A flat patch of aromatic rings beside a row of lysines poses a mixed problem for a binder. The rings want greasy, well-shaped partners, while the amines and amides around them want polar ones, and a side chain that suits one may offend the other. Such a patch lies on our target, the very short patch repair endonuclease from Verrucomicrobiota, one of a family of enzymes that nick DNA beside T:G mismatches. The binder is a nanobody, a single antibody domain that reaches its target mainly through three loops, CDR1, CDR2 and CDR3. Every structure here is a computed model, and every verdict on binding comes from computed interface scores, not from experiment.

Target sequence: MADIYDRAKRSQIMSAIKGRGNLSTEERLRKLLVKNGISGWRRHLHSLPGKPDFTFPKQRVCIFVHGCFWHGCPHCYKPPKTNKRFWREKIAYNKKKDRRDARQLRERGYSVLTVWECKLRNEDAIARRIKRFVSL

Starting nanobody: QVQLQESGGGLVQAGGSLRLSCAASGRTDHIQAMAWFRQTPGKEREFVAAIVPGVPMILYADSVKGRLTISRGNAKNTVSLQMNVLKPDDTAVYYCAAISGPFPDTPRYWGQGTQVTVSS

In silico complex, binder last:
Amino acid sequence: MADIYDRAKRSQIMSAIKGRGNLSTEERLRKLLVKNGISGWRRHLHSLPGKPDFTFPKQRVCIFVHGCFWHGCPHCYKPPKTNKRFWREKIAYNKKKDRRDARQLRERGYSVLTVWECKLRNEDAIARRIKRFVSL
Amino acid sequence: QVQLQESGGGLVQAGGSLRLSCAASGRTDHIQAMAWFRQTPGKEREFVAAIVPGVPMILYADSVKGRLTISRGNAKNTVSLQMNVLKPDDTAVYYCAAISGPFPDTPRYWGQGTQVTVSS
Repeated sequence: MADIYDRAKRSQIMSAIKGRGNLSTEERLRKLLVKNGISGWRRHLHSLPGKPDFTFPKQRVCIFVHGCFWHGCPHCYKPPKTNKRFWREKIAYNKKKDRRDARQLRERGYSVLTVWECKLRNEDAIARRIKRFVSL
Repeated sequence: QVQLQESGGGLVQAGGSLRLSCAASGRTDHIQAMAWFRQTPGKEREFVAAIVPGVPMILYADSVKGRLTISRGNAKNTVSLQMNVLKPDDTAVYYCAAISGPFPDTPRYWGQGTQVTVSS
């Protein structure tokens, strides 16, 4: 399968991911939360729509850490170059599911926060954003 | 970490059929698609088919449409490749692959491969 991202966007995303070795995006955010003294969260609370990567039950905040290509990141997404129909359908399905899950979570009284994979290198900005959402 | 195990390869006469299977284990919830590739000596791995877990999204290489069918297997986290009307040109090592990285361009996980040999 051919490379579907332009070289500059691919390089930017790979830099953000590989800057923490082979850690998953979820594990990168977990380490960020611990480093910044942010507590009160649980992982994979399976009773909730979409099974958020992190949940703050007291503050009713859910966090999803989304892969940029797979969820159609507004910052760095570009359409696929090859197998366009197949990959567009997959991404469209993911985006539709994301919207449905977020709606269901909000109906249950949760705030929903998305952390994009490409933004994980901006650790201070992500920490400040999360602190604002969970500050009560 | 995903581990992939292929099975079902072997020797078959031209016009015959084989069914390949691949079981995935480990952290399978991050898999975006499962795929089959094949490789003959001295050539690059060639895409055969892909399937998205849990939904009816399937992609075939043009060279195999109508003869090879990818499907979900009966067991959890399995995929199958039904191979019909086999030709000597279908002789190759068949690899199961899992697409789970940031892009679909290079599968992150591969099985060990299973040999399919089609005699004339």

Residues are numbered sequentially along each chain, not by an antibody scheme. On the target, the site combines a loop carrying Phe69 and Trp70, a second loop from Pro80 to Asn83, and helical residues including Phe86, Trp87, Glu89, Lys90 and Tyr93. In the starting model, the binder's CDR1 places Gln32 against Trp70 and Lys90, with a hydrogen bond to Lys90, and Ala33 against Trp87. From CDR2, Val52, Val55, Met57 and Leu59 cover the helix and Asn83. From CDR3, Ile99, Phe103 and Pro104 meet the aromatic residues, while the backbone of Gly101 hydrogen-bonds to Trp70. This design is the first current lead.

The first round makes the change P102R. In the lead, the binder's Pro102 sits in CDR3 and makes only slight contact with target residues Phe69, Trp70 and Glu117. The P102R variant's affinity for the target is predicted to decrease, so the lead stays. The modelled binder adopts a different pose, in which Arg102 hydrogen-bonds to the backbone of Gly50 and lies against Lys97. Setting one positive charge beside another probably makes this a poor exchange.

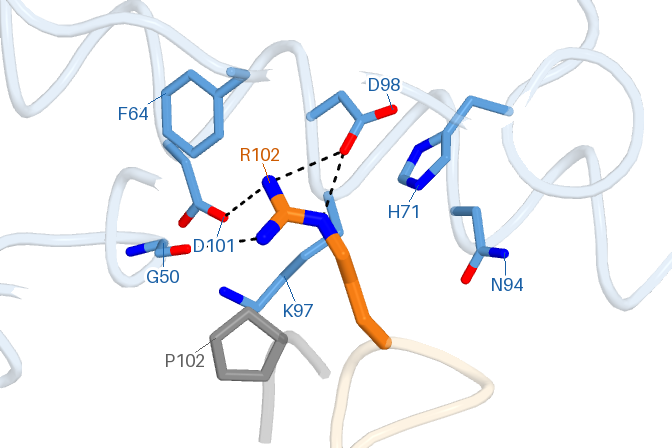
P102R, with the old side chain in gray, the new one in orange and target residues including Gly50, His71 and Lys97 in blue; the old binder is laid onto the new pose. Here and below, any dashes link polar atoms that lie close in one sampled model; the discussion ignores those that don't recur across predictions.

The next round changes the same proline to a small polar residue, P102S, again starting from the original design. Bearing the P102S substitution, the binder is predicted to bind the target much less strongly, and the lead is kept. The model finds no placement it can trust, so there are no new contacts to read. Pro102 touches little, so lost contact hardly explains the size of the drop; losing proline's stiffness in the loop may contribute.

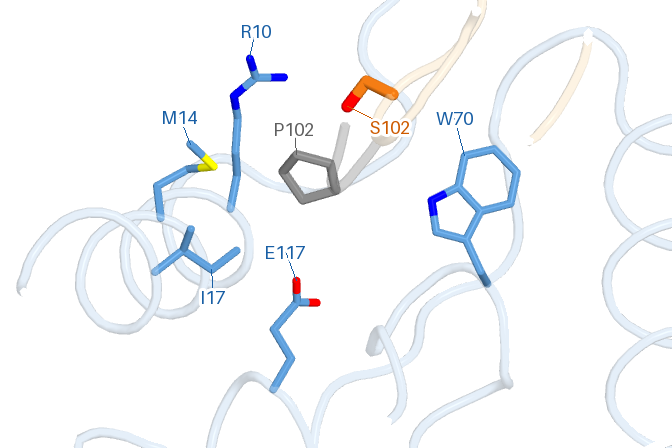
P102S, with the variant laid onto the earlier design's pose, near target residues Trp70 and Glu117.

Now F103I, one position along CDR3. The binder's Phe103 lies against the target's Phe69, ring near ring. For the F103I variant, predicted affinity relative to the current lead falls steeply, and Phe103 remains. No dependable pose emerges for Ile103. Isoleucine is still greasy, so a loss of hydrophobic character does not account for the result, and the contacts offer no firm explanation.

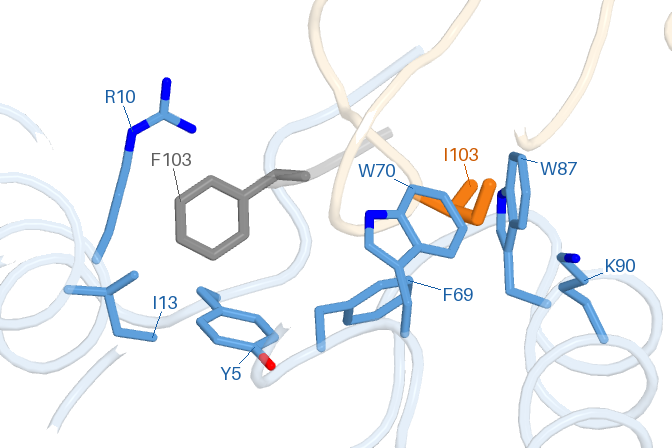
F103I, with the variant laid onto the earlier design's pose, near target residues Phe69, Trp70 and Trp87.

In CDR1, the change is Q32M. Gln32 spans two kinds of chemistry, resting on Trp70 and Lys90 of the target while hydrogen-bonding to Lys90. The Q32M change is predicted to hurt binding badly, and the lead is unchanged. The modelling settles on no reliable arrangement for Met32. Methionine has similar length but cannot replace the amide's hydrogen bond, which is a likely part of the loss.

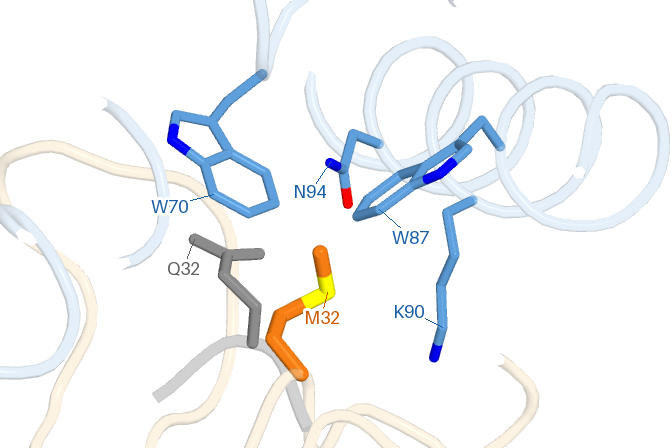
Q32M, near target residues Trp70, Trp87, Lys90 and Asn94.

Back in CDR3, the round tests P104I. Pro104 is central to the loop's footprint, touching the target's Phe69, Trp70 and Trp87 together. Introduced into this binder, P104I is predicted to be a severe setback for binding, so Pro104 stays. Again the model gives no trustworthy pose. Isoleucine keeps the greasy character but not the compact ring, which suggests that shape matters here as well as hydrophobicity.

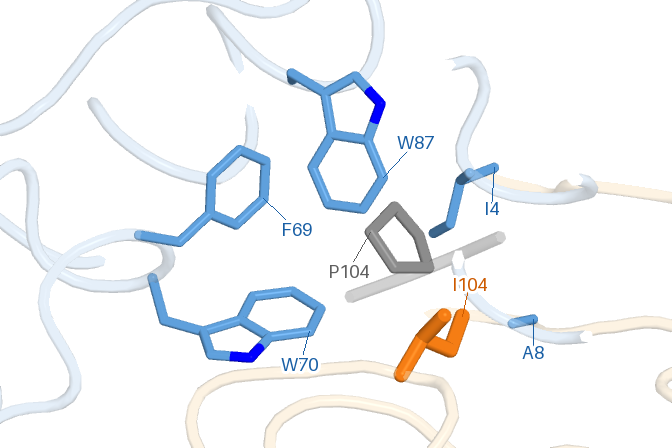
P104I, near target residues Phe69, Trp70 and Trp87.

The change F103Y returns to the residue facing Phe69, keeping the aromatic ring and adding a hydroxyl. The F103Y variant's affinity for the target is predicted to be maintained, which is not enough to replace the current lead. The pose shifts somewhat, yet Tyr103 still lies against Phe69. Keeping the ring and its one contact plausibly explains the level result.

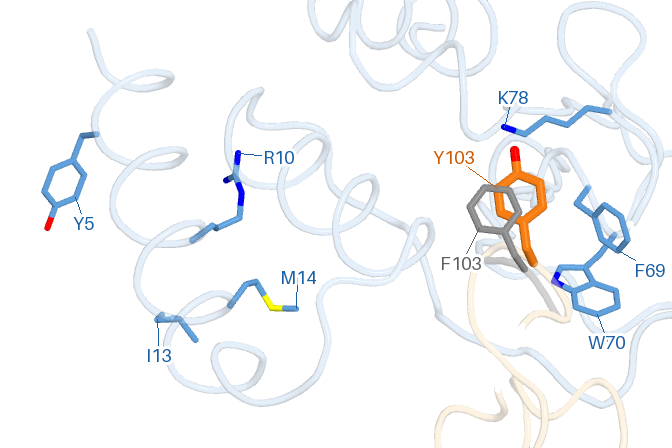
F103Y, near target residues Phe69, Trp70 and Lys78.

A third change at this position, F103S, removes the ring altogether. What is at stake is the same contact between the binder's Phe103 and the target's Phe69. Bearing the F103S substitution, the binder is predicted to bind the target more strongly, and it becomes the current lead. Ser103 itself only grazes Trp70. Around it the pose shifts: Pro104 and Asp105 now rest on Pro80, and Asp105 hydrogen-bonds to the backbone of Lys81, while Met57 loses Tyr93. A smaller residue may let its neighbours settle closer to the target.

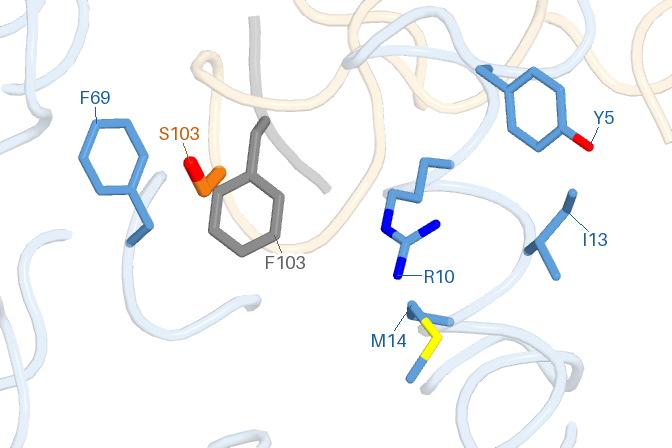
F103S, near target residues Tyr5, Arg10 and Phe69.

On this new lead, the change is P104S. Pro104 now touches Phe69, Trp70, Pro80 and Trp87 of the target. For the P104S variant, predicted affinity relative to the current lead falls far, and the serine is not carried forward. The pose is a different one, with Ser104 against Trp70 and hydrogen-bonded to His71. One polar bond probably cannot repay the loss of so much nonpolar contact.

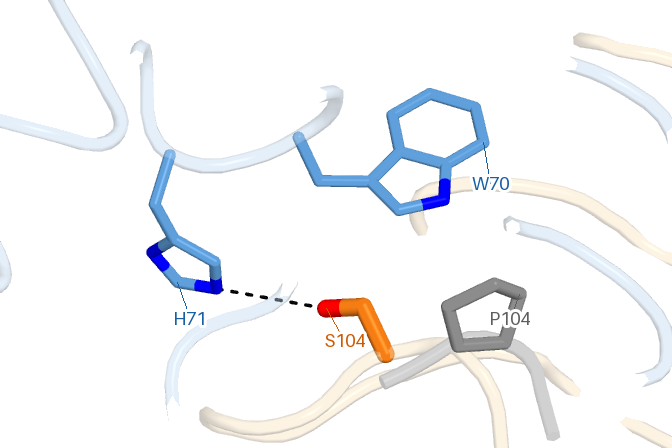
P104S, with the old binder laid onto the new pose, near target residues Trp70 and His71.

In CDR2, the round makes V55N. Val55 lies against the ring of the target's Tyr93. The V55N change is predicted to hurt binding, so the lead keeps its valine. Asn55 still touches Tyr93, so the contact survives in name. Its quality may not: a polar amide is a less natural partner for the face of an aromatic ring than a greasy valine.

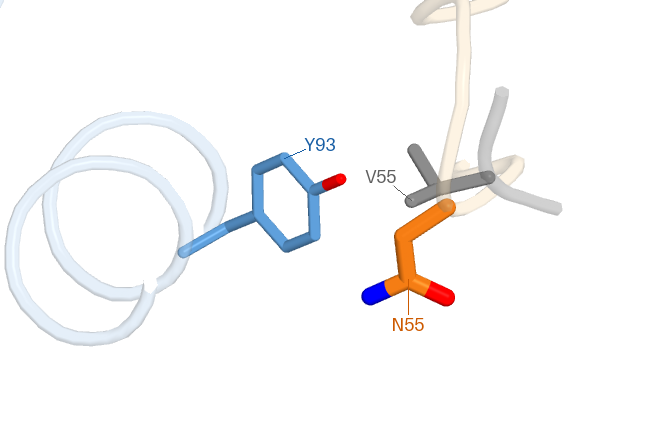
V55N, near target residue Tyr93.

The change S100N enlarges a CDR3 side chain that makes only a marginal contact with the target's Trp70. Introduced into this binder, S100N is predicted to be a neutral change for binding, and the lead stands. Asn100 has the same marginal contact with Trp70. With so little touching before or after, a flat result is unsurprising.

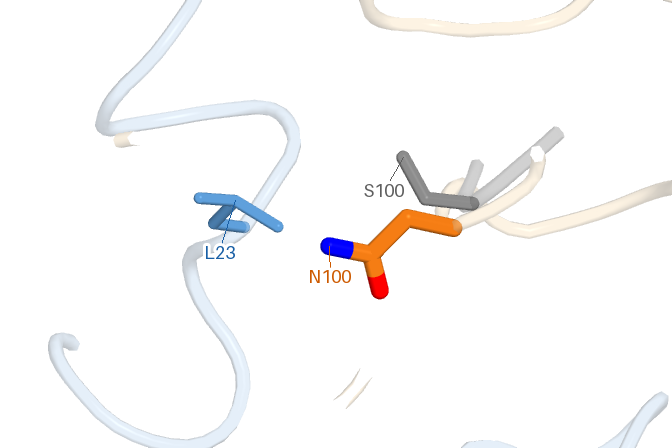
S100N, near target residue Leu23.

P104H places an aromatic but polar ring where Pro104 covers Phe69, Trp70, Pro80 and Trp87. The P104H variant's affinity for the target is predicted to decrease greatly, and Pro104 is retained. The binder moves to a different pose, where His104 hydrogen-bonds to the target's Asp53 and none of the old contacts of Pro104 remain. As with serine, a polar side chain seems a poor substitute on this greasy surface.

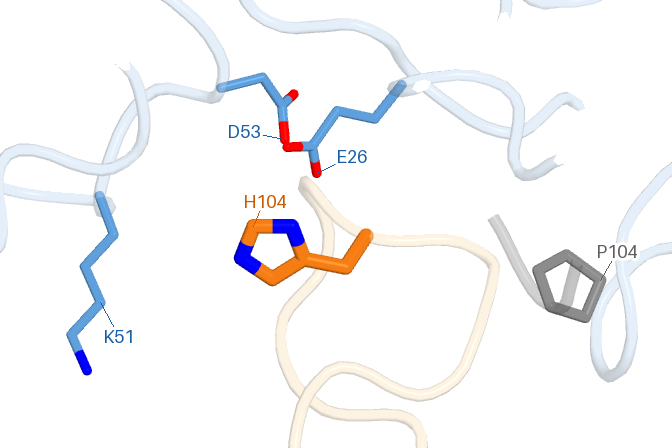
P104H, with the old binder laid onto the new pose, near target residues Glu26, Lys51 and Asp53.

S100D puts a negative charge at the CDR3 position that lightly meets Trp70. Bearing the S100D substitution, the binder is predicted to bind the target with essentially unchanged strength, so the lead does not move. The pose shifts, but Asp100 still makes only slight contact with Trp70. The added charge finds no recorded partner, which fits the lack of gain.

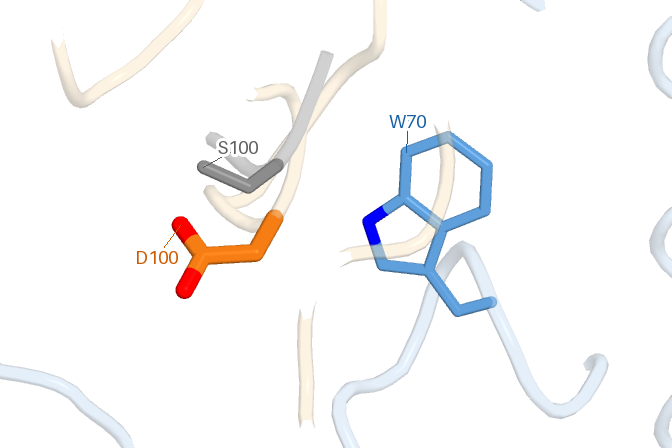
S100D, near target residue Trp70.

Y109V acts at the far end of CDR3, where the binder's Tyr109 has no steady contact with the target. For the Y109V variant, predicted affinity relative to the current lead falls, and the tyrosine stays. Val109 makes no steady contact either, so the effect must be indirect. Elsewhere, Gln32 loses a hydrogen bond to Asn94, and Pro104 and Asp105 both leave Pro80; His30 gains Glu26, Ser103 gains Phe69, and the backbone of Pro102 bonds to Trp70. Swapping a large aromatic residue for a small one may disturb how the loop is supported.

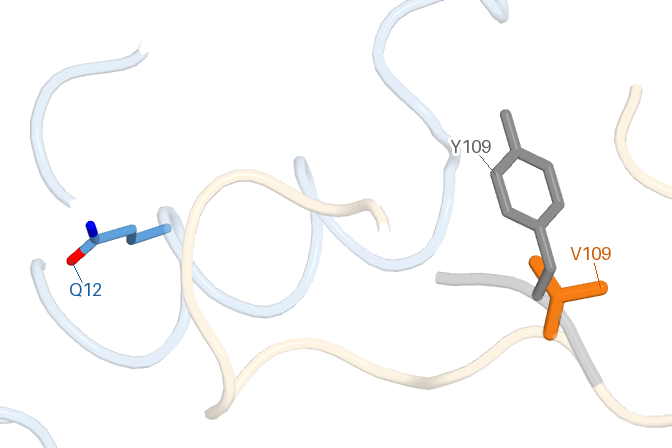
Y109V, near target residue Gln12.

Next to it, the change is R108Y. Arg108 of the binder hydrogen-bonds to the backbone of the target's Gly21. The R108Y change is predicted to be neutral for binding, and the lead remains. Tyr108 rests on Ser11 in a shifted pose. Ser103 reaches Phe69, the backbone of Pro102 bonds to Trp70, and the binder's Arg27 no longer crowds the like-charged Arg43; against that, Gln32 loses Asn94 and Pro104 loses Pro80. The gains and losses may roughly cancel.

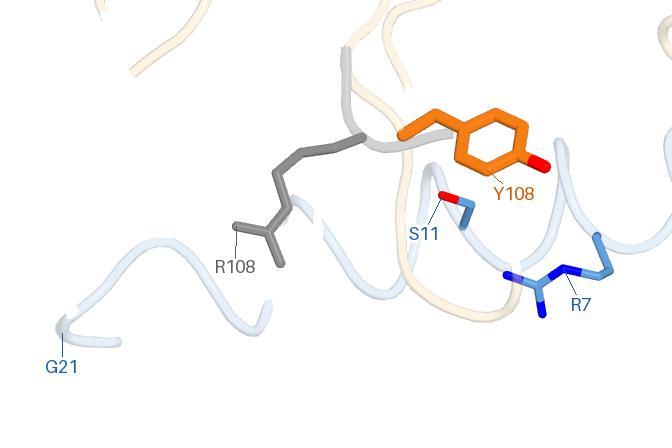
R108Y, near target residues Arg7, Ser11 and Gly21.

L59M exchanges one greasy CDR2 side chain for another. Leu59 lies against the target's Asn83 and Phe86. Introduced into this binder, L59M is predicted to be a setback for binding, so leucine is kept. Met59 meets the same two residues, and in the shifted pose Met57 even regains Tyr93. The contact list does not explain the loss; methionine's greater flexibility is one possibility.

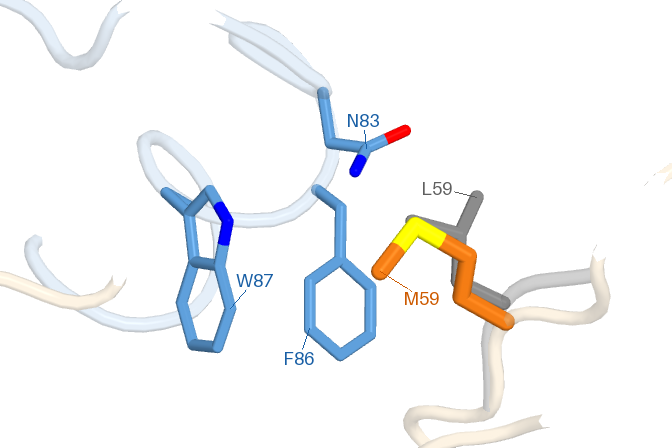
L59M, near target residues Asn83, Phe86 and Trp87.

R108H revisits the arginine bonded to the backbone of Gly21. The R108H variant's affinity for the target is predicted to be maintained, and the lead is not replaced. His108 has no steady contact with the target. The pose shifts, bringing Met57 to Tyr93, Ser103 to Phe69 and the backbone of Pro102 to Trp70, and easing the closeness of Arg27 to Arg43, while Gln32 loses its bond to Asn94. Compensation elsewhere is again a reasonable reading.

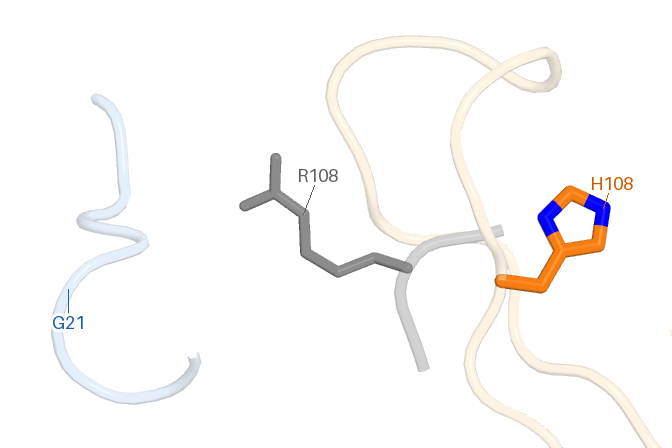
R108H, near target residue Gly21.

G101A adds a single methyl group in CDR3, where the backbone of Gly101 hydrogen-bonds to the target's Trp70. Bearing the G101A substitution, the binder is predicted to bind the target more strongly, and it becomes the current lead, now carrying F103S + G101A. Ala101 only brushes Trp70, but the backbone of neighbouring Ser100 takes over the hydrogen bond. Ser103 now rests on Phe69, and the like charges of Arg27 and Arg43 are no longer close. Alanine usually leaves a loop less flexible than glycine does, which may help hold this arrangement.

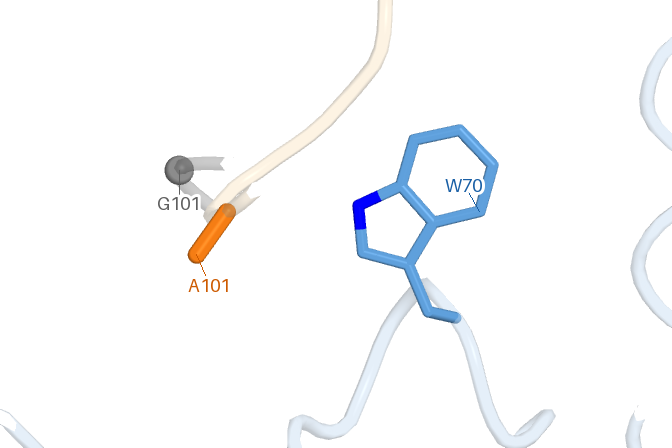
G101A, near target residue Trp70.

Q32A returns to CDR1 and trims Gln32 to a stub. In the current lead, Gln32 rests on Trp70 and Lys90 and hydrogen-bonds to both Lys90 and Asn94. For the Q32A variant, predicted affinity relative to the current lead falls drastically, and the glutamine stays. No credible pose is found for Ala32. Alanine's side chain can neither form those hydrogen bonds nor cover as much surface, a plausible cause of the loss.

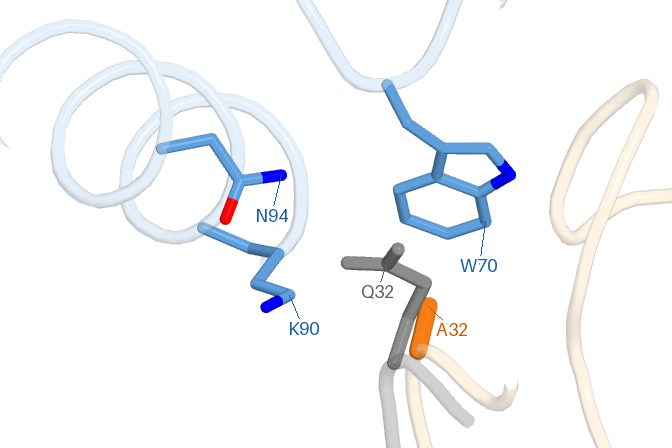
Q32A, near target residues Trp70, Lys90 and Asn94.

The best design overall is therefore the one carrying F103S + G101A. It is predicted to bind far better than the starting nanobody, though the model is only moderately confident of its interface.

Final nanobody: QVQLQESGGGLVQAGGSLRLSCAASGRTDHIQAMAWFRQTPGKEREFVAAIVPGVPMILYADSVKGRLTISRGNAKNTVSLQMNVLKPDDTAVYYCAAISAPSPDTPRYWGQGTQVTVSS

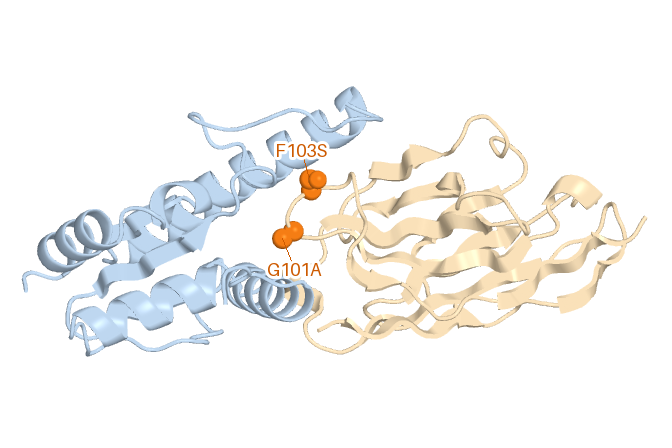
The whole final complex, with the target in pale blue, the binder in pale orange, and the side chains that differ from the start as orange spheres.

What, then, do the predictions favor against this target? At binder position 32, they favor a side chain that can both cover Trp70 and hydrogen-bond to Lys90 and Asn94; glutamine does this, while methionine and alanine both fare far worse. At position 104, they favor proline, compact and nonpolar, among Phe69, Trp70, Pro80 and Trp87. Isoleucine, serine and histidine all lose heavily there, so neither greasiness nor an aromatic ring is enough alone.

In CDR2, the predictions favor valine at 55 against Tyr93 and leucine at 59 against Asn83 and Phe86. Asparagine at 55 and methionine at 59 cost affinity even though the listed contacts persist, a reminder that a contact list does not measure quality. At position 103, small serine does best, tyrosine matches phenylalanine and isoleucine does badly, so the lesson is specific to the residue rather than a rule about polarity. Alanine at 101 is favored over glycine, with the backbone bond to Trp70 passing to Ser100.

Some positions ask for restraint. Proline at 102 and tyrosine at 109 are worth keeping despite their scant contact with the target, since the changes tried there lower predicted affinity. Positions 100 and 108 tolerate the changes tried but repay none of them. Above all, avoid giving up the glutamine's polar bonds or the proline's nonpolar cover: on this patch, the predictions favor a binder that supplies both.